The starting design is an 88-residue helical minibinder set against phenylalanine ammonia lyase from Rhodotorula. All structures and binding outcomes described here are computed rather than measured.

Target sequence: MQRAIPVPLPRLLSLLPRNGLGASVYESRWAGKGLPVPTTAAPSSNETCRWDVKKVKLHTDNGKIRARAYGVLHWKGKRITPQDKEYEPIRGGYKYLWQSAVPPQVLIERAQAAAKSREAAPSPAEEAEA

Starting design: GPSEKEVQALVEKIKPRLKKEFLEFAEKNKGKVSREDLIDDAIQFSEDFIDKEVEKNPDYLSDMHDIRELFQYGNKLTEDYFGINLLD

The predicted pose of the binder on its target:
């Protein structure tokens, strides 16, 4: 498979914009078991097994990336995290290997394409970016 | 399959076993790693224990709400032992 390499959750989050805030992530073993997981085209599909990341604490300690991540668990079209909780701790982040619905490499490629588009179509007002 | 009552009985039986093994793990490793490493290791210990119980009891522990209850209990053990709030 040529897609993103599964990694522990702290490393995955470190590779995503805003440390993964707002991303949808899943354990790679869920896909391996044939469970419905999100795709890049439908990263928040209701019928998937996924965590929607709502909060991340990420830091490096002695060369080790540490993370405590929090989100909302969805399981085959059902929200498992109670409705009255904004989020809960994401489970299995160190033990298992993870992927995001929109892989980091895809986000990098999209950002590069957007920058190249802006460069290739210069207009006086729009090229003065912040 | 098992009734809701039978599932809850298993969940309540697992909790004291997890607590006992959690405390043994935490005390055994105290002072061997940094506090932050021990907190993460303790969280991982509880998750591993629960995963093994799910594997041993797939018909009983198949509903994600029941499994979530066990994980919440494990996180509470960590919070109580280390005097922290994991949501902070």
């Amino acid at each position: 498979m040529q897609r993103a390499i599964p990694v522990p959750l702290p490393r995955l989050l470190s590779l995503l914009p805003r440390n993964g805030l707002g991303a949808s992530v899943y354990e790679s073993r869920w896909a391996g078991k044939g469970l419905p997981v999100p795709t890049t085209a439908a990263p928040s599909s209701n019928e998937t097994c996924r965590w929607d990341v709502k909060k991340v604490k990420l830091h490096t300690d002695n060369g080790k990336i540490r993370a405590r991540a929090y989100g909302v668990l969805h399981w085959k079209g059902k929200r498992i995290t109670p409705q009255d909780k904004e989020y809960e701790p994401i489970r299995g982040g160190y033990k298992y290997l993870w992927q995001s619905a929109v892989p980091p490499q895809v986000l990098i490629e999209r950002a590069q394409a957007a920058a190249k588009s802006r460069e290739a179509a210069p207009s006086p007002a729009e090229e003065a970016e912040a | 399959g098992p009734s809701e009552k039978e599932v809850q009985a298993l969940v309540e039986k697992i909790k004291p076993r997890l607590k006992k093994e959690f405390l043994e793990f935490a005390e055994k490793n105290k002072g061997k790693v940094s506090r932050e490493d021990l907190i993460d290791d303790a969280i991982q210990f509880s998750e591993d224990f629960i995963d093994k119980e799910v594997e041993k009891n797939p018909d009983y522990l198949s509903d994600m709400h029941d499994i979530r209850e066990l994980f919440q209990y494990g996180n509470k053990l960590t919070e109580d032992y280390f005097g922290i709030n994991l949501l902070d």

On the binder's second helix, E36, D37 and D40 form salt bridges with the target's R66/R68 pair, E47 lies against target R91, and D48 and D51 pair with target K95. The third helix rests on the region around target W75 and I80, and the tail hydrogen-bonds to target K55, K57 and Y70. This is the first working design.

R68K alters a third-helix arginine that touches target I80 and P82 and salt-bridges target E88, close to the like charge of target R91. Relative to the working design, predicted binding deteriorates sharply. No reliable pose emerges, but positive charge alone appears insufficient here.

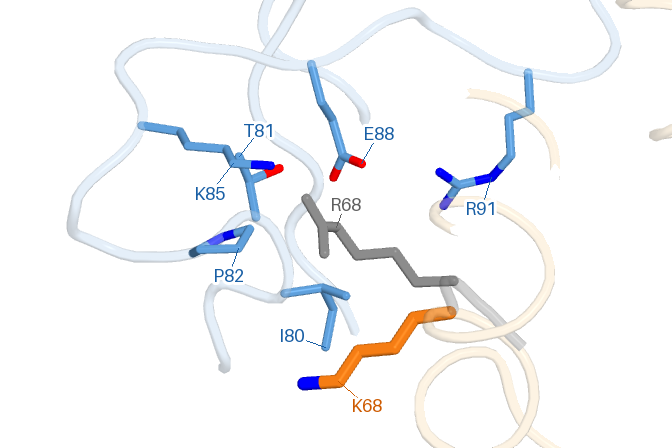
R68K, with the old side chain in gray, the new in orange, and target residues including I80, P82, E88 and R91 in blue. Throughout, dashed lines are the polar contacts of just the one model drawn; the description keeps to bonds found in a majority of the models.

E47Y replaces the glutamate that lies against target R91 and hydrogen-bonds to the backbone of target G92. Introduced into the binder, it compromises predicted affinity. The variant's placement is uncertain; tyrosine may suit this basic spot less well than a carboxylate.

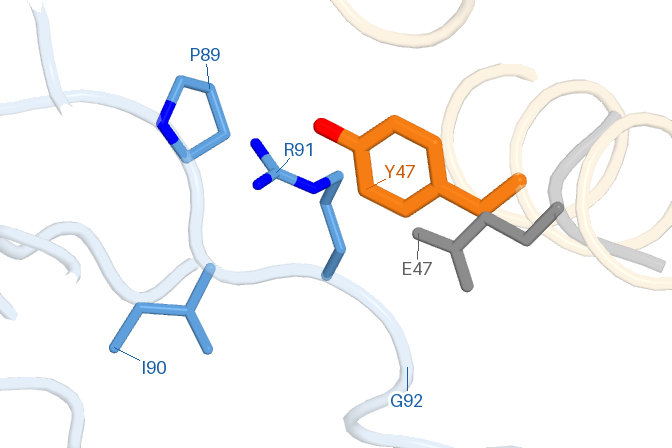
E47Y beside target R91 and G92.

D48S removes a second-helix charge paired with target K95. Should it be made, recognition of the target is expected to deteriorate. The new contacts are unresolved, but serine cannot form the salt bridge, which is the likely cost.

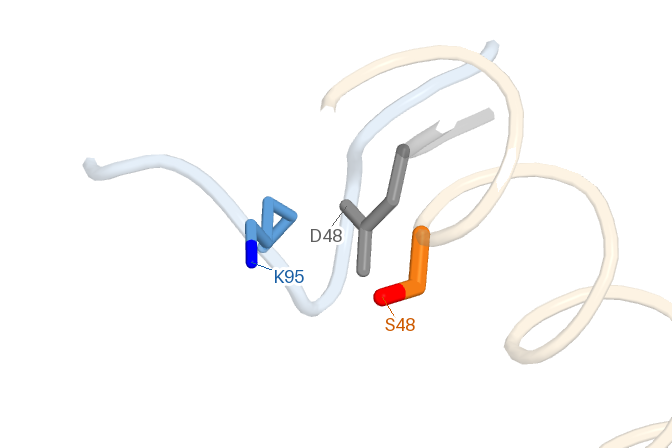
D48S beside target K95.

F71G+L86P changes a third-helix ring resting on target R91 and a tail residue whose backbone bonds to target Y70. Modelled binding declines, with no dependable pose. Glycine could loosen the helix and proline could distort the tail, but their effects cannot be separated.

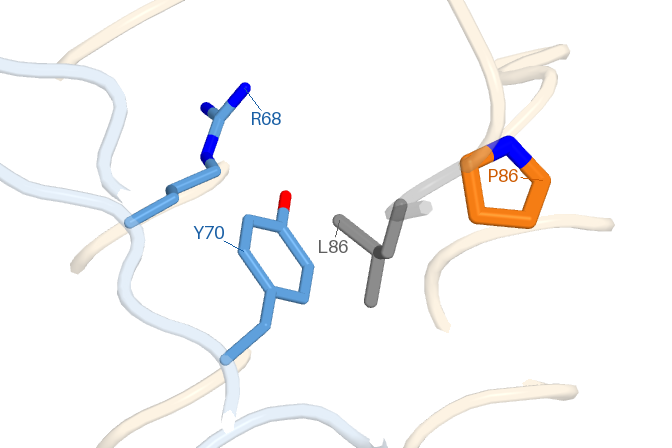
L86P, overlaid on the earlier pose, near target R68 and Y70.

R68M puts a flexible, nonpolar chain in place of the arginine paired with target E88. It gives a predicted affinity that is severely compromised. The binder cannot be placed with confidence, and relief of repulsion from target R91 apparently does not repay the loss of polar bonding.

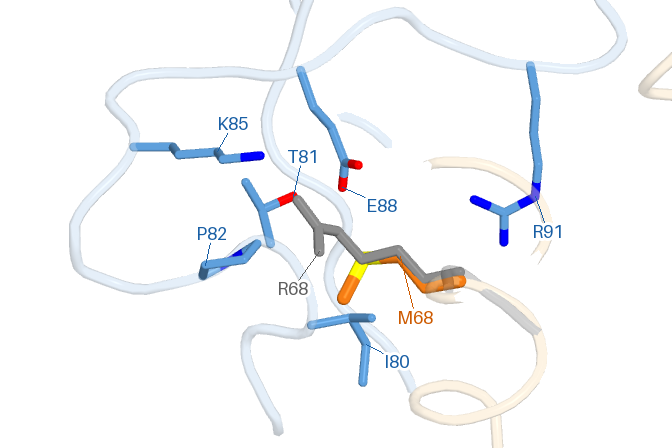
R68M among target I80, P82, E88 and R91.

R68L+F71L substitutes leucine for both that arginine and the ring on target R91. With these edits, recognition is expected to fall steeply. No clear pose results. The loss fits a need for polar bonding at binder position 68, although F71L may contribute.

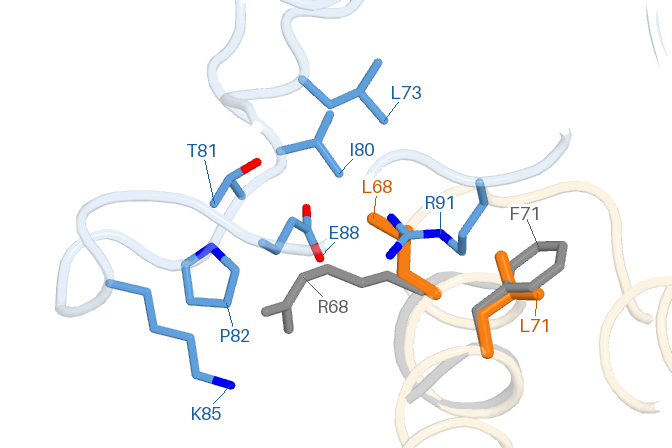
R68L+F71L near target L73, I80, E88 and R91.

H65M+D88S changes a third-helix histidine lying on target K78 and I80, and the terminal residue, whose backbone bonds to target K57. Predicted binding improves, and this variant becomes the working design. The pose shifts: binder M65 only grazes target L73 and I80, and the backbone of binder S88 bonds to target K55. The second helix gains packing on target R91, G92 and K95, while the third gives up some. The gain may come from this resettling, with neither edit isolated.

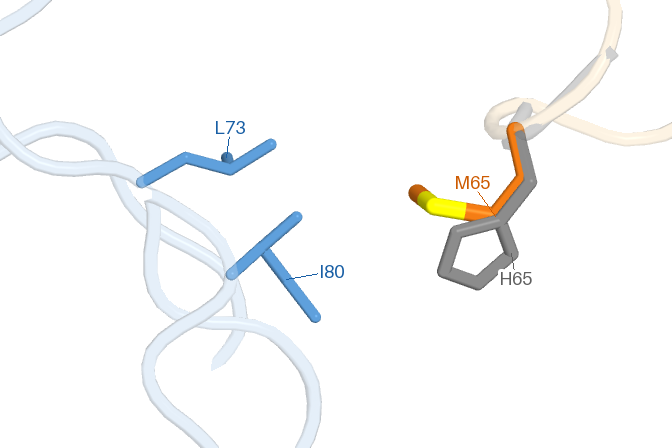
H65M near target L73 and I80, with the old binder overlaid on the new pose.

N75I+L87D replaces a third-helix asparagine now hydrogen-bonded to target R91 and a tail leucine lying across target Y87, E88 and P89. Together the edits lower computed affinity. Binder I75 touches target P89 and binder D87 salt-bridges target K85, which seemingly fails to offset the lost hydrogen bonding and tail packing.

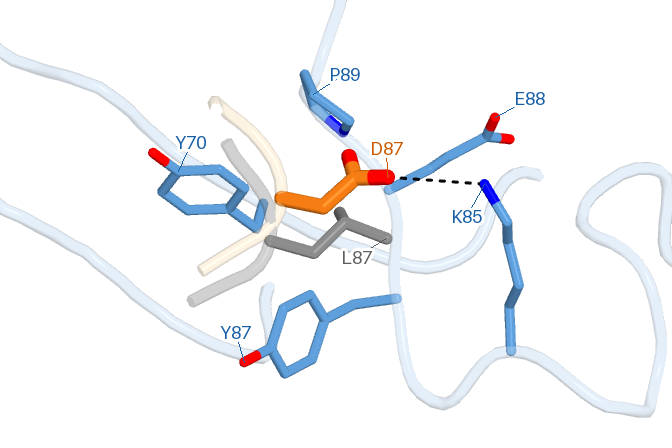
L87D near target K85, Y87 and P89.

Q8R+I50V alters residues in the first and second helices, neither in steady contact with the target. Should both be made, recognition is predicted to deteriorate greatly. The pose is uncertain and the contacts offer no explanation; an effect on the binder's own fold is possible.

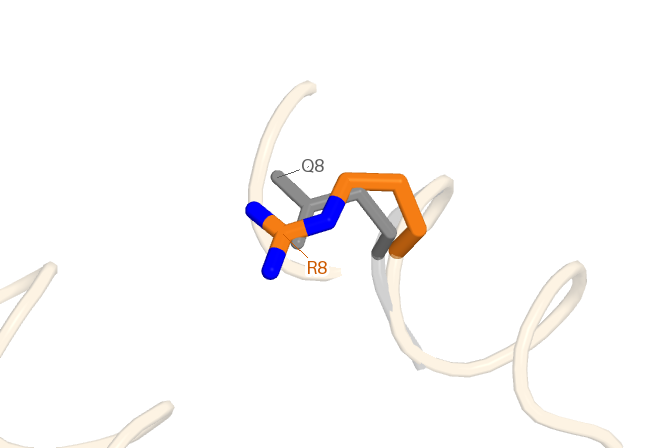
Q8R, overlaid on the earlier pose, with no target residue close enough to draw.

R68N places a short, neutral amide where arginine still touches target I80 and salt-bridges target E88. Relative to the working design, modelled binding improves greatly, and the edit is carried forward. Binder N68 stays against target I80 and hydrogen-bonds to both target E88 and R91. Nearby, binder M64 gains packing on target L73 and I80, and binder M65 on target K78, though some second-helix contacts lapse. Asparagine probably suits a site of mixed charge because it both donates and accepts hydrogen bonds, and its small size may let the helix sit closer.

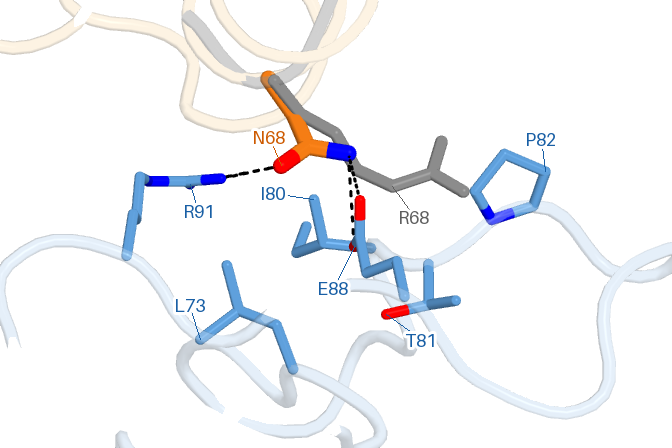
R68N among target I80, E88 and R91, with the old binder overlaid on the new pose.

N75P+L87D changes an asparagine that now only brushes target P89 and the leucine nestled against target Y70, Y87, E88 and P89. The pair leaves predicted affinity badly compromised. Binder P75 makes no lasting contact, and binder D87 retains only a backbone bond to target K55. Lost nonpolar packing and a proline within the helix are both plausible causes.

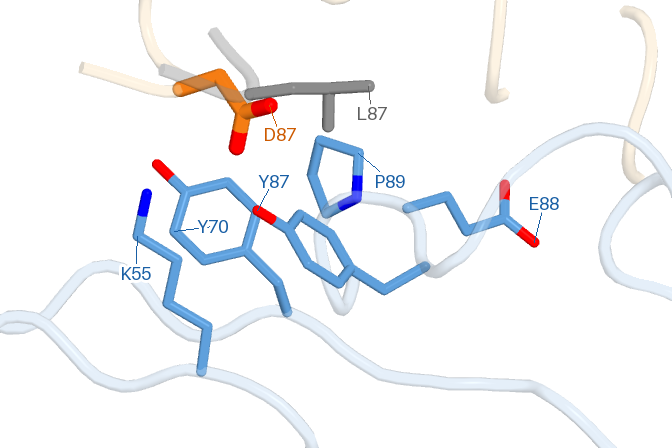
L87D near target K55, Y70, Y87 and P89.

S88D restores the original terminal residue, where serine's backbone now bonds to target K57. If it is made, recognition is expected to continue essentially unaltered, and the working design keeps serine. Aspartate makes the same backbone bond, so the side chain seems to matter little. This points to H65M as the source of the earlier paired gain, although the background has since changed.

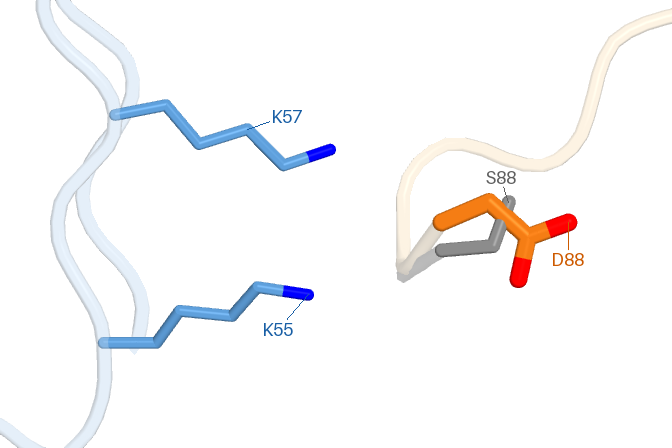
S88D beside target K55 and K57.

F71Y adds a hydroxyl to the ring resting on target R91. Computed binding deteriorates. Tyrosine rests on the same residue, so the contacts do not explain the loss.

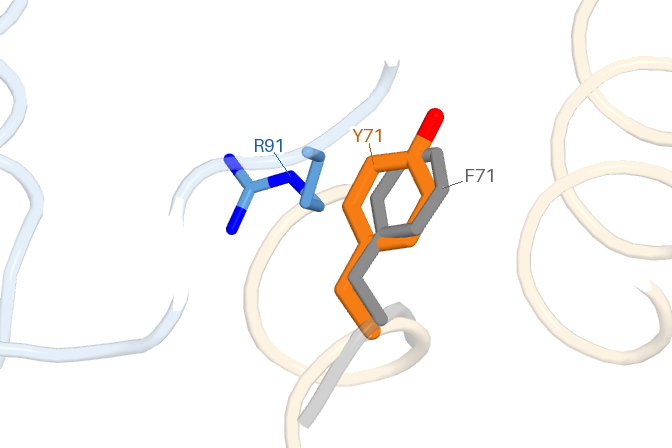
F71Y beside target R91.

D51H+Q72E replaces an aspartate bonded to target K95 and Y96, and a third-helix glutamine that touches target P82 and hydrogen-bonds to target E88. Introduced together, they give a much weaker predicted affinity. No trustworthy pose remains. Histidine probably forfeits the salt bridge, and glutamate may repel target E88; either could be responsible.

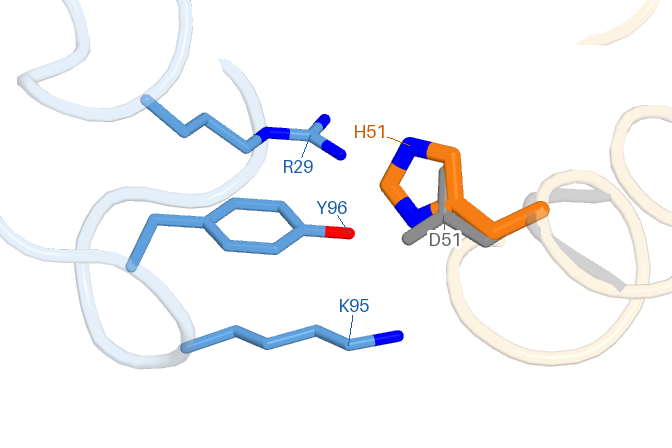
D51H, overlaid on the earlier pose, near target R29, K95 and Y96.

M64V shortens the third-helix methionine that spans target L73, W75 and I80. Should it be made, recognition is expected to deteriorate sharply. The new contacts cannot be established, but valine likely lacks the reach and flexibility to cover this nonpolar patch.

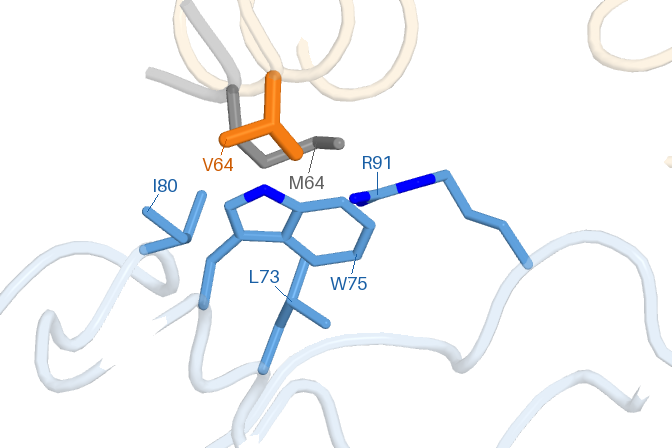
M64V near target L73, W75 and I80.

I39L+D51E changes a second-helix isoleucine that skims target R68 and lengthens the acid bonded to target K95 and Y96. Against the working design, predicted binding weakens. Yet binder L39 packs against target R68, and binder E51 keeps the polar bonds while adding packing on target Y96. These contacts leave the decline unexplained.

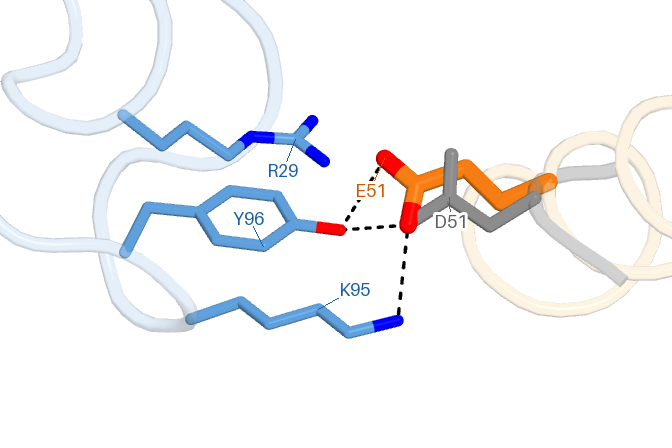
D51E near target R29, K95 and Y96.

N68Q adds a methylene to the amide that touches target I80 and links target E88 and R91. The resulting modelled affinity is severely compromised. Glutamine keeps those partners, but binder Q72 loses its hold on target P82 and E88. The longer chain probably displaces its neighbor one helical turn away.

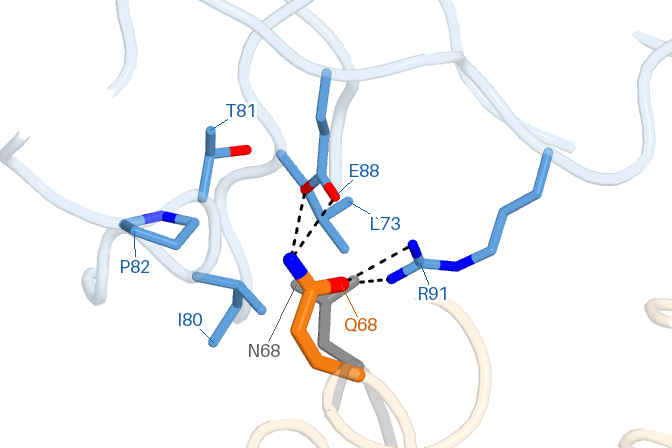
N68Q among target I80, P82, E88 and R91.

E47K+L86Q reverses the charge beside target R91 and G92 and replaces a tail leucine that touches target P89 and bonds through its backbone to target Y70. With both made, recognition is predicted to fall steeply, and no convincing pose is found. Repulsion between lysine and target R91 is a plausible cause, though weaker tail packing may share in it.

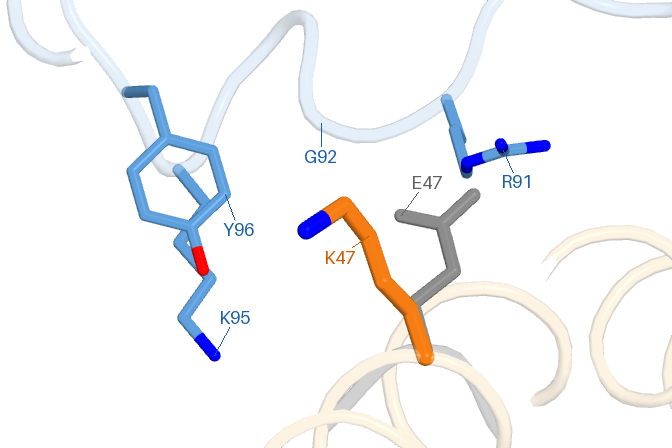
E47K, overlaid on the earlier pose, near target R91, G92 and K95.

The best design overall carries H65M+R68N+D88S. It is predicted to bind far better than the starting design, with a confidently modelled interface.

Final design: GPSEKEVQALVEKIKPRLKKEFLEFAEKNKGKVSREDLIDDAIQFSEDFIDKEVEKNPDYLSDMMDINELFQYGNKLTEDYFGINLLS

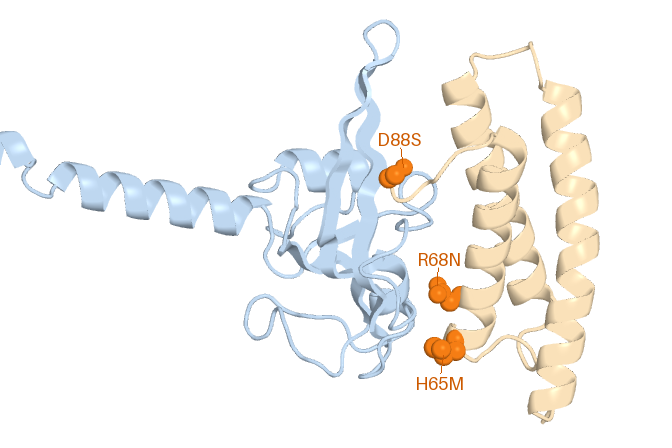
The final complex, with the target in pale blue, the binder in pale orange and the side chains that differ from the start as orange spheres.

Against this target, the predictions favor an acidic second helix: binder E36, D37 and D40 facing target R66 and R68, binder E47 at target R91 and G92, and binder D48 and D51 at target K95. On the third helix, they most clearly favor a short, neutral amide at position 68, linking target E88 and R91. Around it they prefer methionine at binder position 64, and probably 65, over the target's I80 patch, phenylalanine at 71 and, less certainly, glutamine at 72. Tail leucines 86 and 87 appear useful near target P89, though they were changed only alongside other edits, while binder position 88 accepts serine or aspartate.

The predictions disfavor removing the acids at binder positions 47 and 48, shortening 64 to valine, adding a hydroxyl at 71, and placing a basic, nonpolar or longer side chain at 68. Even conservative edits that keep their own contacts can lower predicted affinity, so side-chain length deserves as much attention as charge.